# A minibinder against a Streptomyces Fic family toxin

The surface covered by this 89-residue minibinder was largely helical, with alanines and leucines set among a few aromatic side chains and bordered by loops. It belonged to the toxin component of a Fic family toxin-antitoxin system from Streptomyces.

Target sequence: MDLTIDLPWLLELARTQLGDPDVTDWGALEAARARHCFRVMDGLIYDQPHHRAAALFHSLCRVPALEHSNALFGITVAAGYLHASGRTARFTAKEAADLAEQVTAGDVDIRALADTLKEWTERA

Starting binder: MNLVEEFKEAIRKNKSKEEAKPLLEFAEEYRKKYDSEEYFEEYSEYLKEFEEYGGGGYPPFFSIRFIAFLMLAFFYDELKELYEEMENE

This is the structural model for those sequences.
Amino acid sequence: MDLTIDLPWLLELARTQLGDPDVTDWGALEAARARHCFRVMDGLIYDQPHHRAAALFHSLCRVPALEHSNALFGITVAAGYLHASGRTARFTAKEAADLAEQVTAGDVDIRALADTLKEWTERA
Amino acid sequence: MNLVEEFKEAIRKNKSKEEAKPLLEFAEEYRKKYDSEEYFEEYSEYLKEFEEYGGGGYPPFFSIRFIAFLMLAFFYDELKELYEEMENE
């Protein structure tokens, strides 16, 4: 299943869940959207749900699009994407905060992030 | 501001204490159901509807509401802490 999201979905999530922060970088927002669903002849570059969730999370944390709450935005979008894809992730607030700090600091690349998100979807 | 504080501020900005009480009560119930087979089956039927749409790139607003509830369940302890800090109105 190749669920993809668009800007209206991202904006509605930010509006309703994050206290309606101003968008300070529309290019960053569109870049995250475009990244997760980028296609070549063979299909999606990020061909698994946890890879697409990681693409969204990584971009939204690394290149802030909102005046505030970019870390929360990233994890919320990623968790929501995985849940909508039938791959509900399990994590604690501490785990989410630690992961988002690592991504924001540039300490975790998109592949390592995807592996972590996958592990979180496989918890009993 | 870290992620947990961002979560709390988003709730504080948009909800009074009276409005947050039902959210806290729902989050407590929902976290108990989060891993349940019943919840997973209900959500699986919802996902089949997305597949019939041809995998459209935009989940319906109902999906956004489930995402909101999922985050409340994950952050239940933090939501409870916030609720106890909020002023009665």

Initially, binder helix 1 lay against target Leu72 and its neighbors, helix 4 stretched from target Trp9 to Ala93, and helices 2 and 3 reached target Arg90 and His83, respectively. All structures and binding outcomes here were computed, not measured. Each design was compared with the parent sequence, the best found up to that point.

## Design 1: Tyr34 to Gln, Ile67 to Val

Predicted binding after these substitutions was about the same, and the parent stayed. In helix 2, Tyr34 had touched target Thr88 and Arg90 and hydrogen-bonded to the Ala89 backbone. In helix 4, Ile67 had met target Trp9 and Gly80. The variant could not be placed reliably, leaving its contacts unknown.

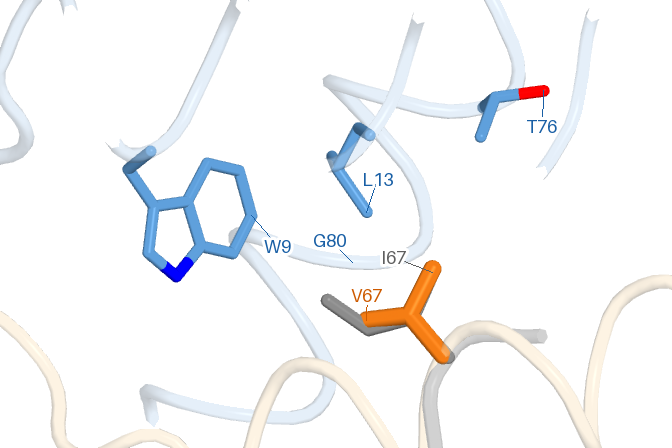
Ile67 to Val near target Trp9, Leu13, Thr76 and Gly80, with the old side chain gray, the new one orange and target residues blue. In every panel, a dashed line is a polar contact in that particular model; the discussion ignores those that don't recur across predictions.

## Design 2: Tyr58 to Arg, Glu78 to Leu

Given this pair, modelled binding dropped. Loop residue Tyr58 had rested on target Trp9, and Glu78 of helix 4 on target Ala93. Losing an aromatic partner for Trp9 may have mattered, but the uncertain placement could not settle this.

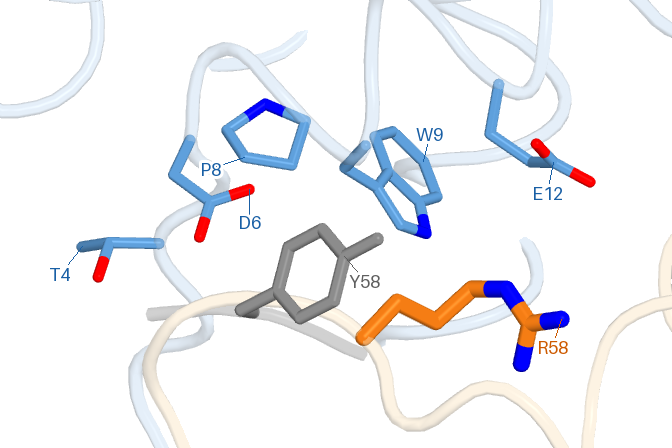
Tyr58 to Arg near target Asp6, Pro8, Trp9 and Glu12.

## Design 3: Val4 to Ile, Phe74 to Tyr

These substitutions rendered the binder more potent in prediction, and both were carried forward. In helix 1, Val4 had only grazed target Ala93, whereas the larger isoleucine lay against Ala93 and Ala97. In helix 4, Tyr74 kept the phenylalanine's contacts with target Ala89 and Phe91, lost Arg90, and added a hydrogen bond to the Ala89 backbone. Either fuller packing or the new hydroxyl could have helped.

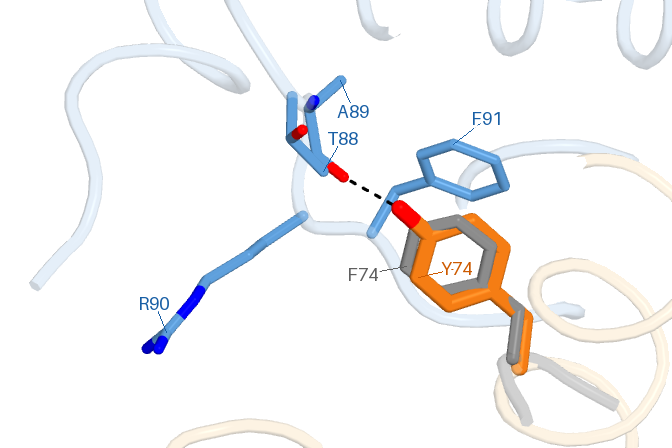
Phe74 to Tyr beside target Thr88, Ala89, Arg90 and Phe91.

## Design 4: Tyr58 to Ile, Ser63 to Pro, Phe66 to His, Glu78 to Leu

In the parent sequence, this set seemed highly unfavorable to predicted binding, and no dependable complex emerged. Tyr58 had touched target Leu3. Along helix 4, Ser63 had hydrogen-bonded to target Trp9, while Phe66 and Glu78 had met target His83 and Ala93. Proline lacks a backbone amide hydrogen and may have disturbed the helix, though no substitution was isolated.

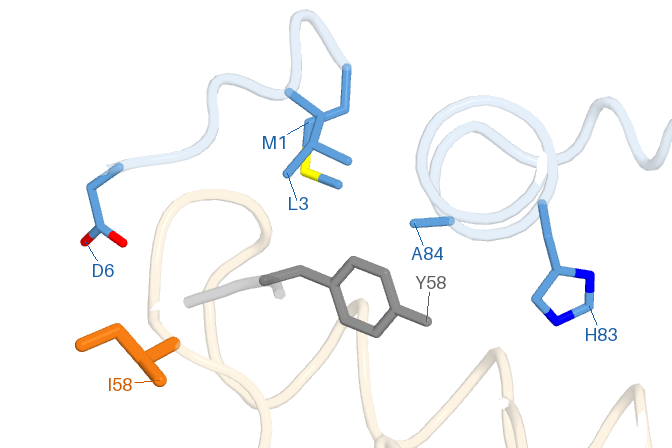
Tyr58 to Ile, with the variant laid onto the earlier design's pose, near target Met1, Leu3 and Asp6.

## Design 5: Glu6 to Gln, Ile67 to Thr

This pair was a probable improvement in computed binding and entered the parent sequence. In helix 1, Gln6 preserved the glutamate's contacts with target Ser69 and Leu72, including the hydrogen bond to the Leu72 backbone, without the charge. The smaller Thr67 left target Trp9, kept Gly80 and reached Leu13 and Thr76. It may have fitted these helices better, but the credit could not be divided.

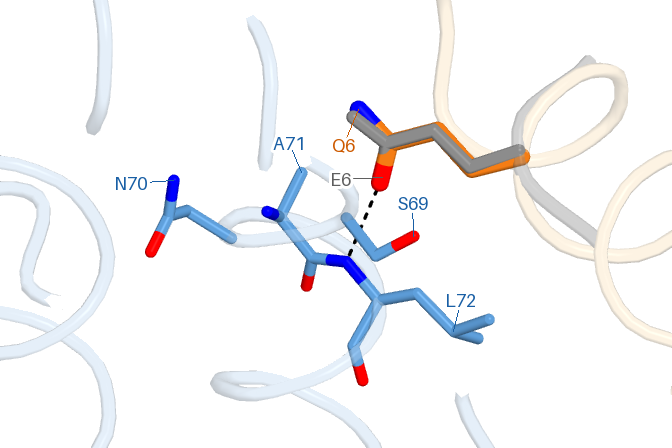
Glu6 to Gln beside target Ser69, Asn70, Ala71 and Leu72.

## Design 6: Pro60 to Arg, Leu70 to Met

Binding after these helix 4 substitutions was predicted to be about the same, and neither was kept. Position 60 had no lasting target contact with either side chain, and Met70 met target His83 as leucine had. Elsewhere, the backbone of binder Ile64 gained a hydrogen bond to target Gln17, while binder Asp35 lost its salt bridge to target Arg90.

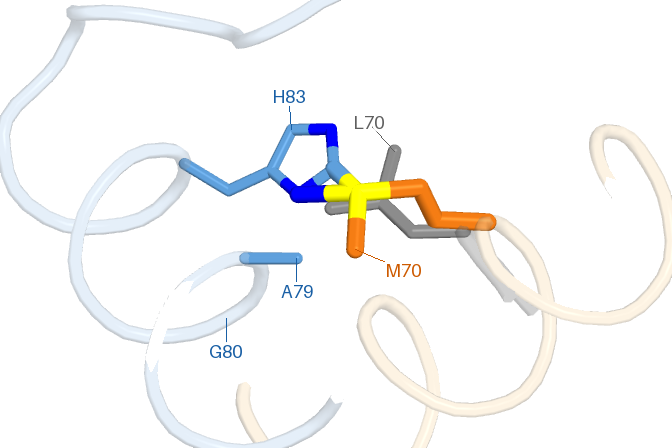
Leu70 to Met near target Ala79, Gly80 and His83.

## Design 7: Phe40 to Asp, Pro60 to Arg, Ser63 to Leu, Glu89 to Gln

With these four substitutions, predicted binding rose, and all were carried forward. Arg60 now lay against target Pro8, Trp9 and Glu12. Leu63 packed against target Trp9, which serine had only brushed in this parent, plausibly giving the indole a better nonpolar partner. Loop residues Asp40 and Gln89 made no persistent contact, though Phe40 had grazed target His83. In helix 3, Tyr46 gained a hydrogen bond to the target Ala84 backbone, and Phe50 reached target Leu3.

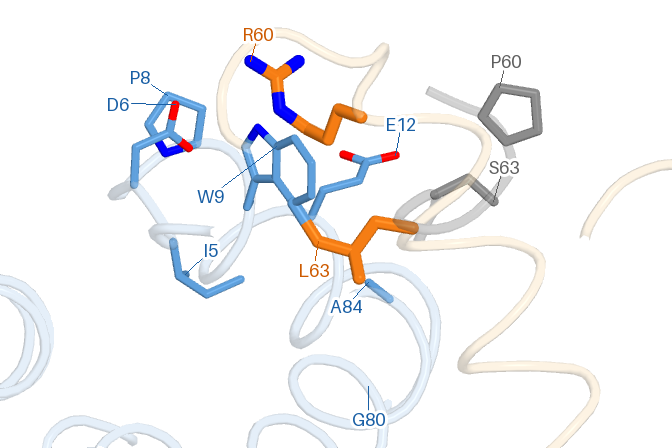
Ser63 to Leu and Pro60 to Arg near target Pro8, Trp9 and Glu12.

## Design 8: Tyr43 to Leu, Met71 to Ile

This pair rendered the binder less potent in the model. In helix 3, Leu43 still touched target His83 but could not reproduce the tyrosine's hydrogen bond to its backbone. Nearby Tyr46 also lost its bond to target Ala84. In helix 4, Ile71 met target Thr76 as methionine had, while binder Thr67 lost target Leu13.

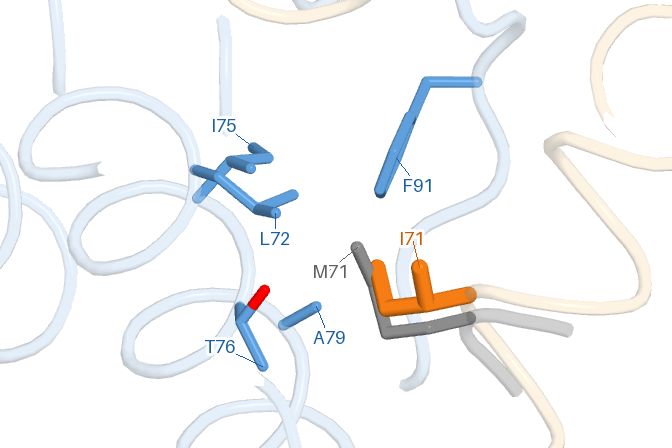
Met71 to Ile near target Leu72, Ile75, Thr76, Ala79 and Phe91.

## Design 9: Tyr43 to Leu, Phe50 to Tyr, Gly54 to Lys, Ala68 to Asn

Together, these seemed unfavorable to computed binding. With Leu43, the hydrogen bonds to the backbone of target His83 and Ala84 again disappeared, a possible common cause. Tyr50 loosened from target Leu3, loop residue Lys54 lost glycine's faint contact with target Met1, and Asn68 in helix 4 only skimmed target Leu13, Thr16 and Gln17. A new salt bridge from binder Arg60 to target Asp6 did not compensate.

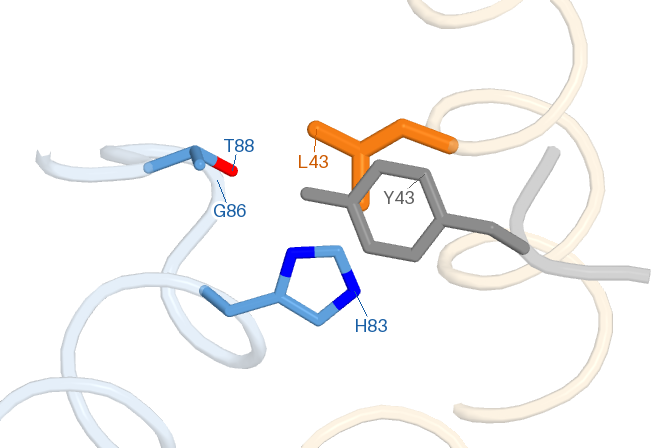
Tyr43 to Leu beside target His83, Gly86 and Thr88.

## Design 10: Leu3 to His, Ile4 to Val, Tyr34 to Met, Tyr46 to Phe

This combination was a probable severe impairment, with no trustworthy binding mode. Binder Leu3 had nestled among target Ala71, Leu72, Ile75, Ala96 and Ala97, a nonpolar patch likely to suit histidine poorly. The other substitutions shortened Ile4 beside target Ala93 and Ala97, removed the Tyr34 ring from target Thr88 and Arg90, and deleted the Tyr46 hydroxyl at target Ala84. Any could have contributed.

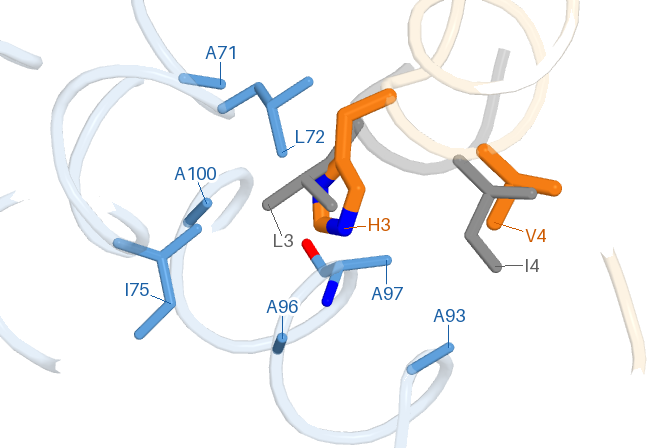
Leu3 to His and Ile4 to Val near target Ala71, Leu72, Ile75, Ala93, Ala96 and Ala97.

## Design 11: Tyr43 to Ser, Phe50 to Tyr, Leu63 to Ile, Phe75 to Gln

Predicted binding after these substitutions was far weaker, and the binder's position was uncertain. The original residues had contacted target His83, Leu3, Trp9 and Ala93, respectively. Serine was probably too short to replace Tyr43, and glutamine removed a nonpolar ring from helix 4, but the individual costs remained unknown.

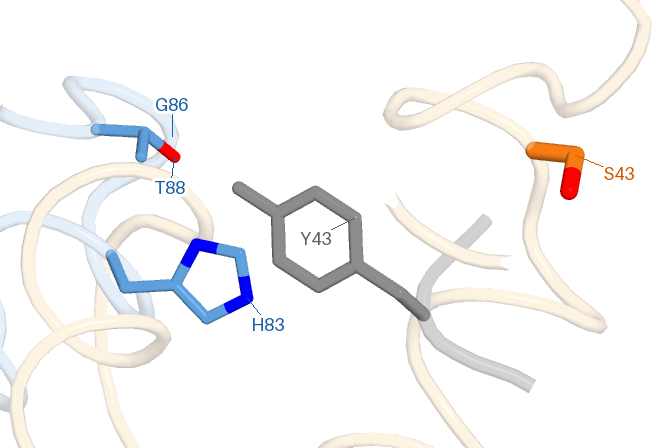
Tyr43 to Ser, with the variant laid onto the earlier design's pose, near target His83, Gly86 and Thr88.

## Design 12: Lys13 to Arg

Given Lys13 to Arg alone, modelled binding rose, and this design became the parent sequence. From helix 1, lysine had scarcely reached target loop residue His68, whereas arginine lay against it. The flat guanidinium group probably offered the ring a broader surface at the same charge. The gain came despite binder Phe66 losing target His83.

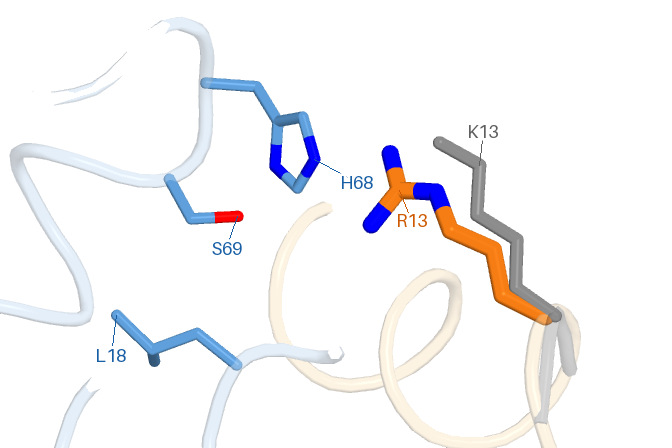
Lys13 to Arg near target Leu18, His68 and Ser69.

## Design 13: Phe50 to Tyr

This substitution left the binder about equally potent in prediction and was not kept. Tyr50 retained contact with target Leu3, hydrogen-bonded to its backbone and reached Met1. Binder Arg13 also gained a hydrogen bond to target His68. The added contacts brought no clear benefit, perhaps because new hydrogen bonds merely replaced bonds to water.

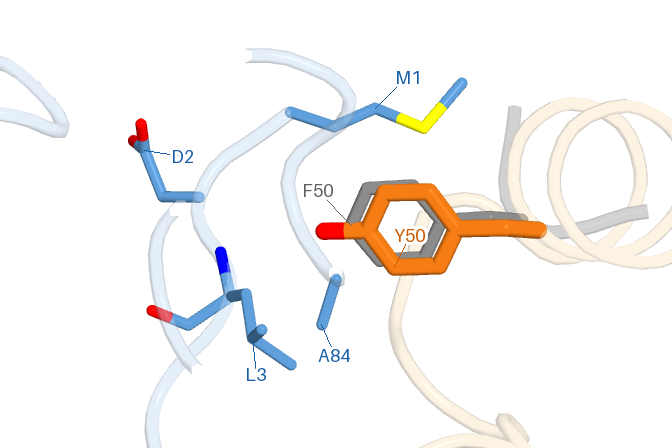
Phe50 to Tyr near target Met1, Asp2, Leu3 and Ala84.

## Design 14: Ala10 to Glu, Arg13 to Trp

These helix 1 substitutions appeared unfavorable to predicted binding. Glu10 kept alanine's contact with target Leu18 and added a hydrogen bond to the Gly19 backbone, but Trp13 did not hold target His68. In helix 3, Tyr46 and Leu47 lost target Ala84 and Gly86. These losses may have outweighed the gains.

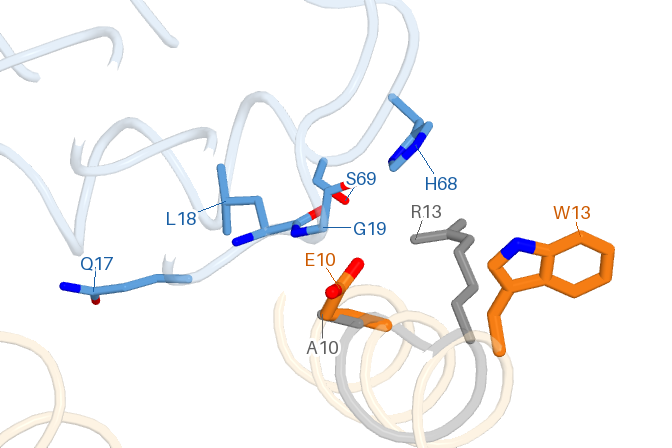
Ala10 to Glu and Arg13 to Trp near target Leu18, Gly19 and His68.

## Design 15: Leu72 to Trp

Binder Leu72 to Trp was a probable severe impairment and gave no reliable complex. This helix 4 leucine had no consistent target contact, so the interface did not explain the result. The bulky indole may have disrupted the binder's own fold.

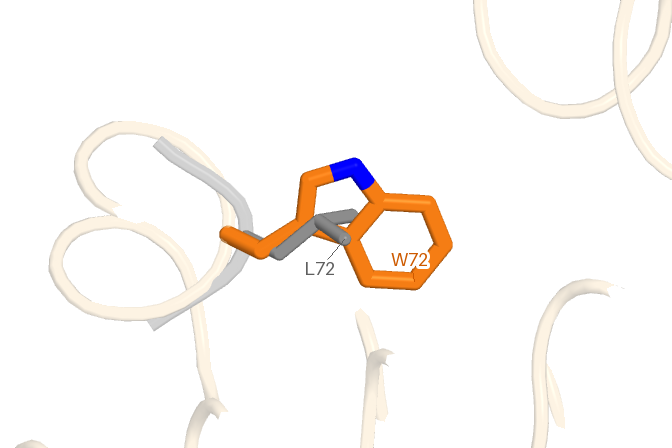
Leu72 to Trp in the binder, with no target residue close enough to be drawn.

## Design 16: Met71 to Ile

Binding after Met71 to Ile alone was computed to be weaker. Both side chains touched target Thr76. Binder Leu47 lost target Gly86, but Gln6, Arg13 and Phe66 gained interactions, so the contacts offered no clear explanation. Beta-branched isoleucine may have fitted less well than flexible methionine. This substitution could also have accounted for some of the decline in Design 8.

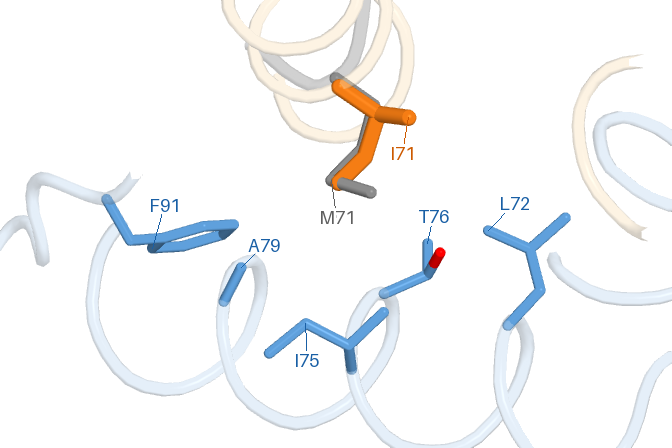
Met71 to Ile alone, near target Leu72, Ile75, Thr76, Ala79 and Phe91.

## The resulting binder and its target

Design 12 was the best overall, combining its substitution with those of Designs 3, 5 and 7. It was predicted to bind far better than the starting binder, with a confidently modelled interface.

Final sequence: MNLIEQFKEAIRRNKSKEEAKPLLEFAEEYRKKYDSEEYDEEYSEYLKEFEEYGGGGYPRFFLIRFTAFLMLAYFYDELKELYEEMENQ

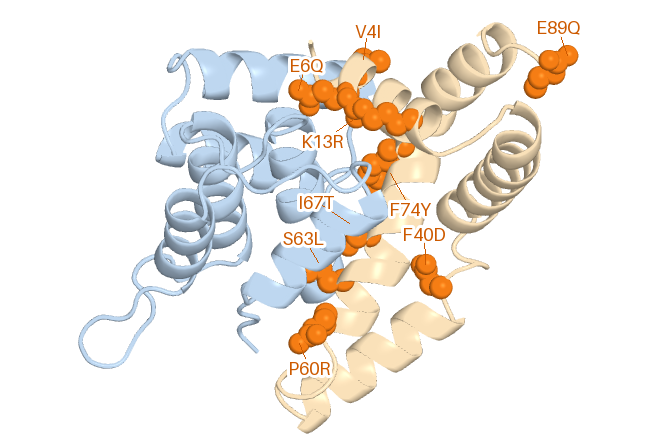
The whole final complex, with the target pale blue, the binder pale orange and side chains differing from the start as orange spheres.

The predictions favored aliphatic side chains at binder positions 3 and 4 for the patch from target Leu72 to Ala97, with Gln6 at the Leu72 backbone and Arg13 against target His68. Along helix 4, they favored Arg60 and Leu63 at target Trp9, a small Thr67 at target Gly80, flexible Met71 at target Thr76, and Phe75 at target Ala93. Tyrosines at 43, 46 and 74 combined packing with hydrogen bonds to the backbone of target His83, Ala84 and Ala89. Position 50 accepted either phenylalanine or tyrosine.

Most of these preferences came from grouped substitutions, with the direct evidence confined to positions 13, 50, 71 and 72. The predictions argued against isoleucine at binder position 71 and tryptophan at 72 and, less certainly, against proline at 63, polar residues at 3 or 75, and replacing Tyr43.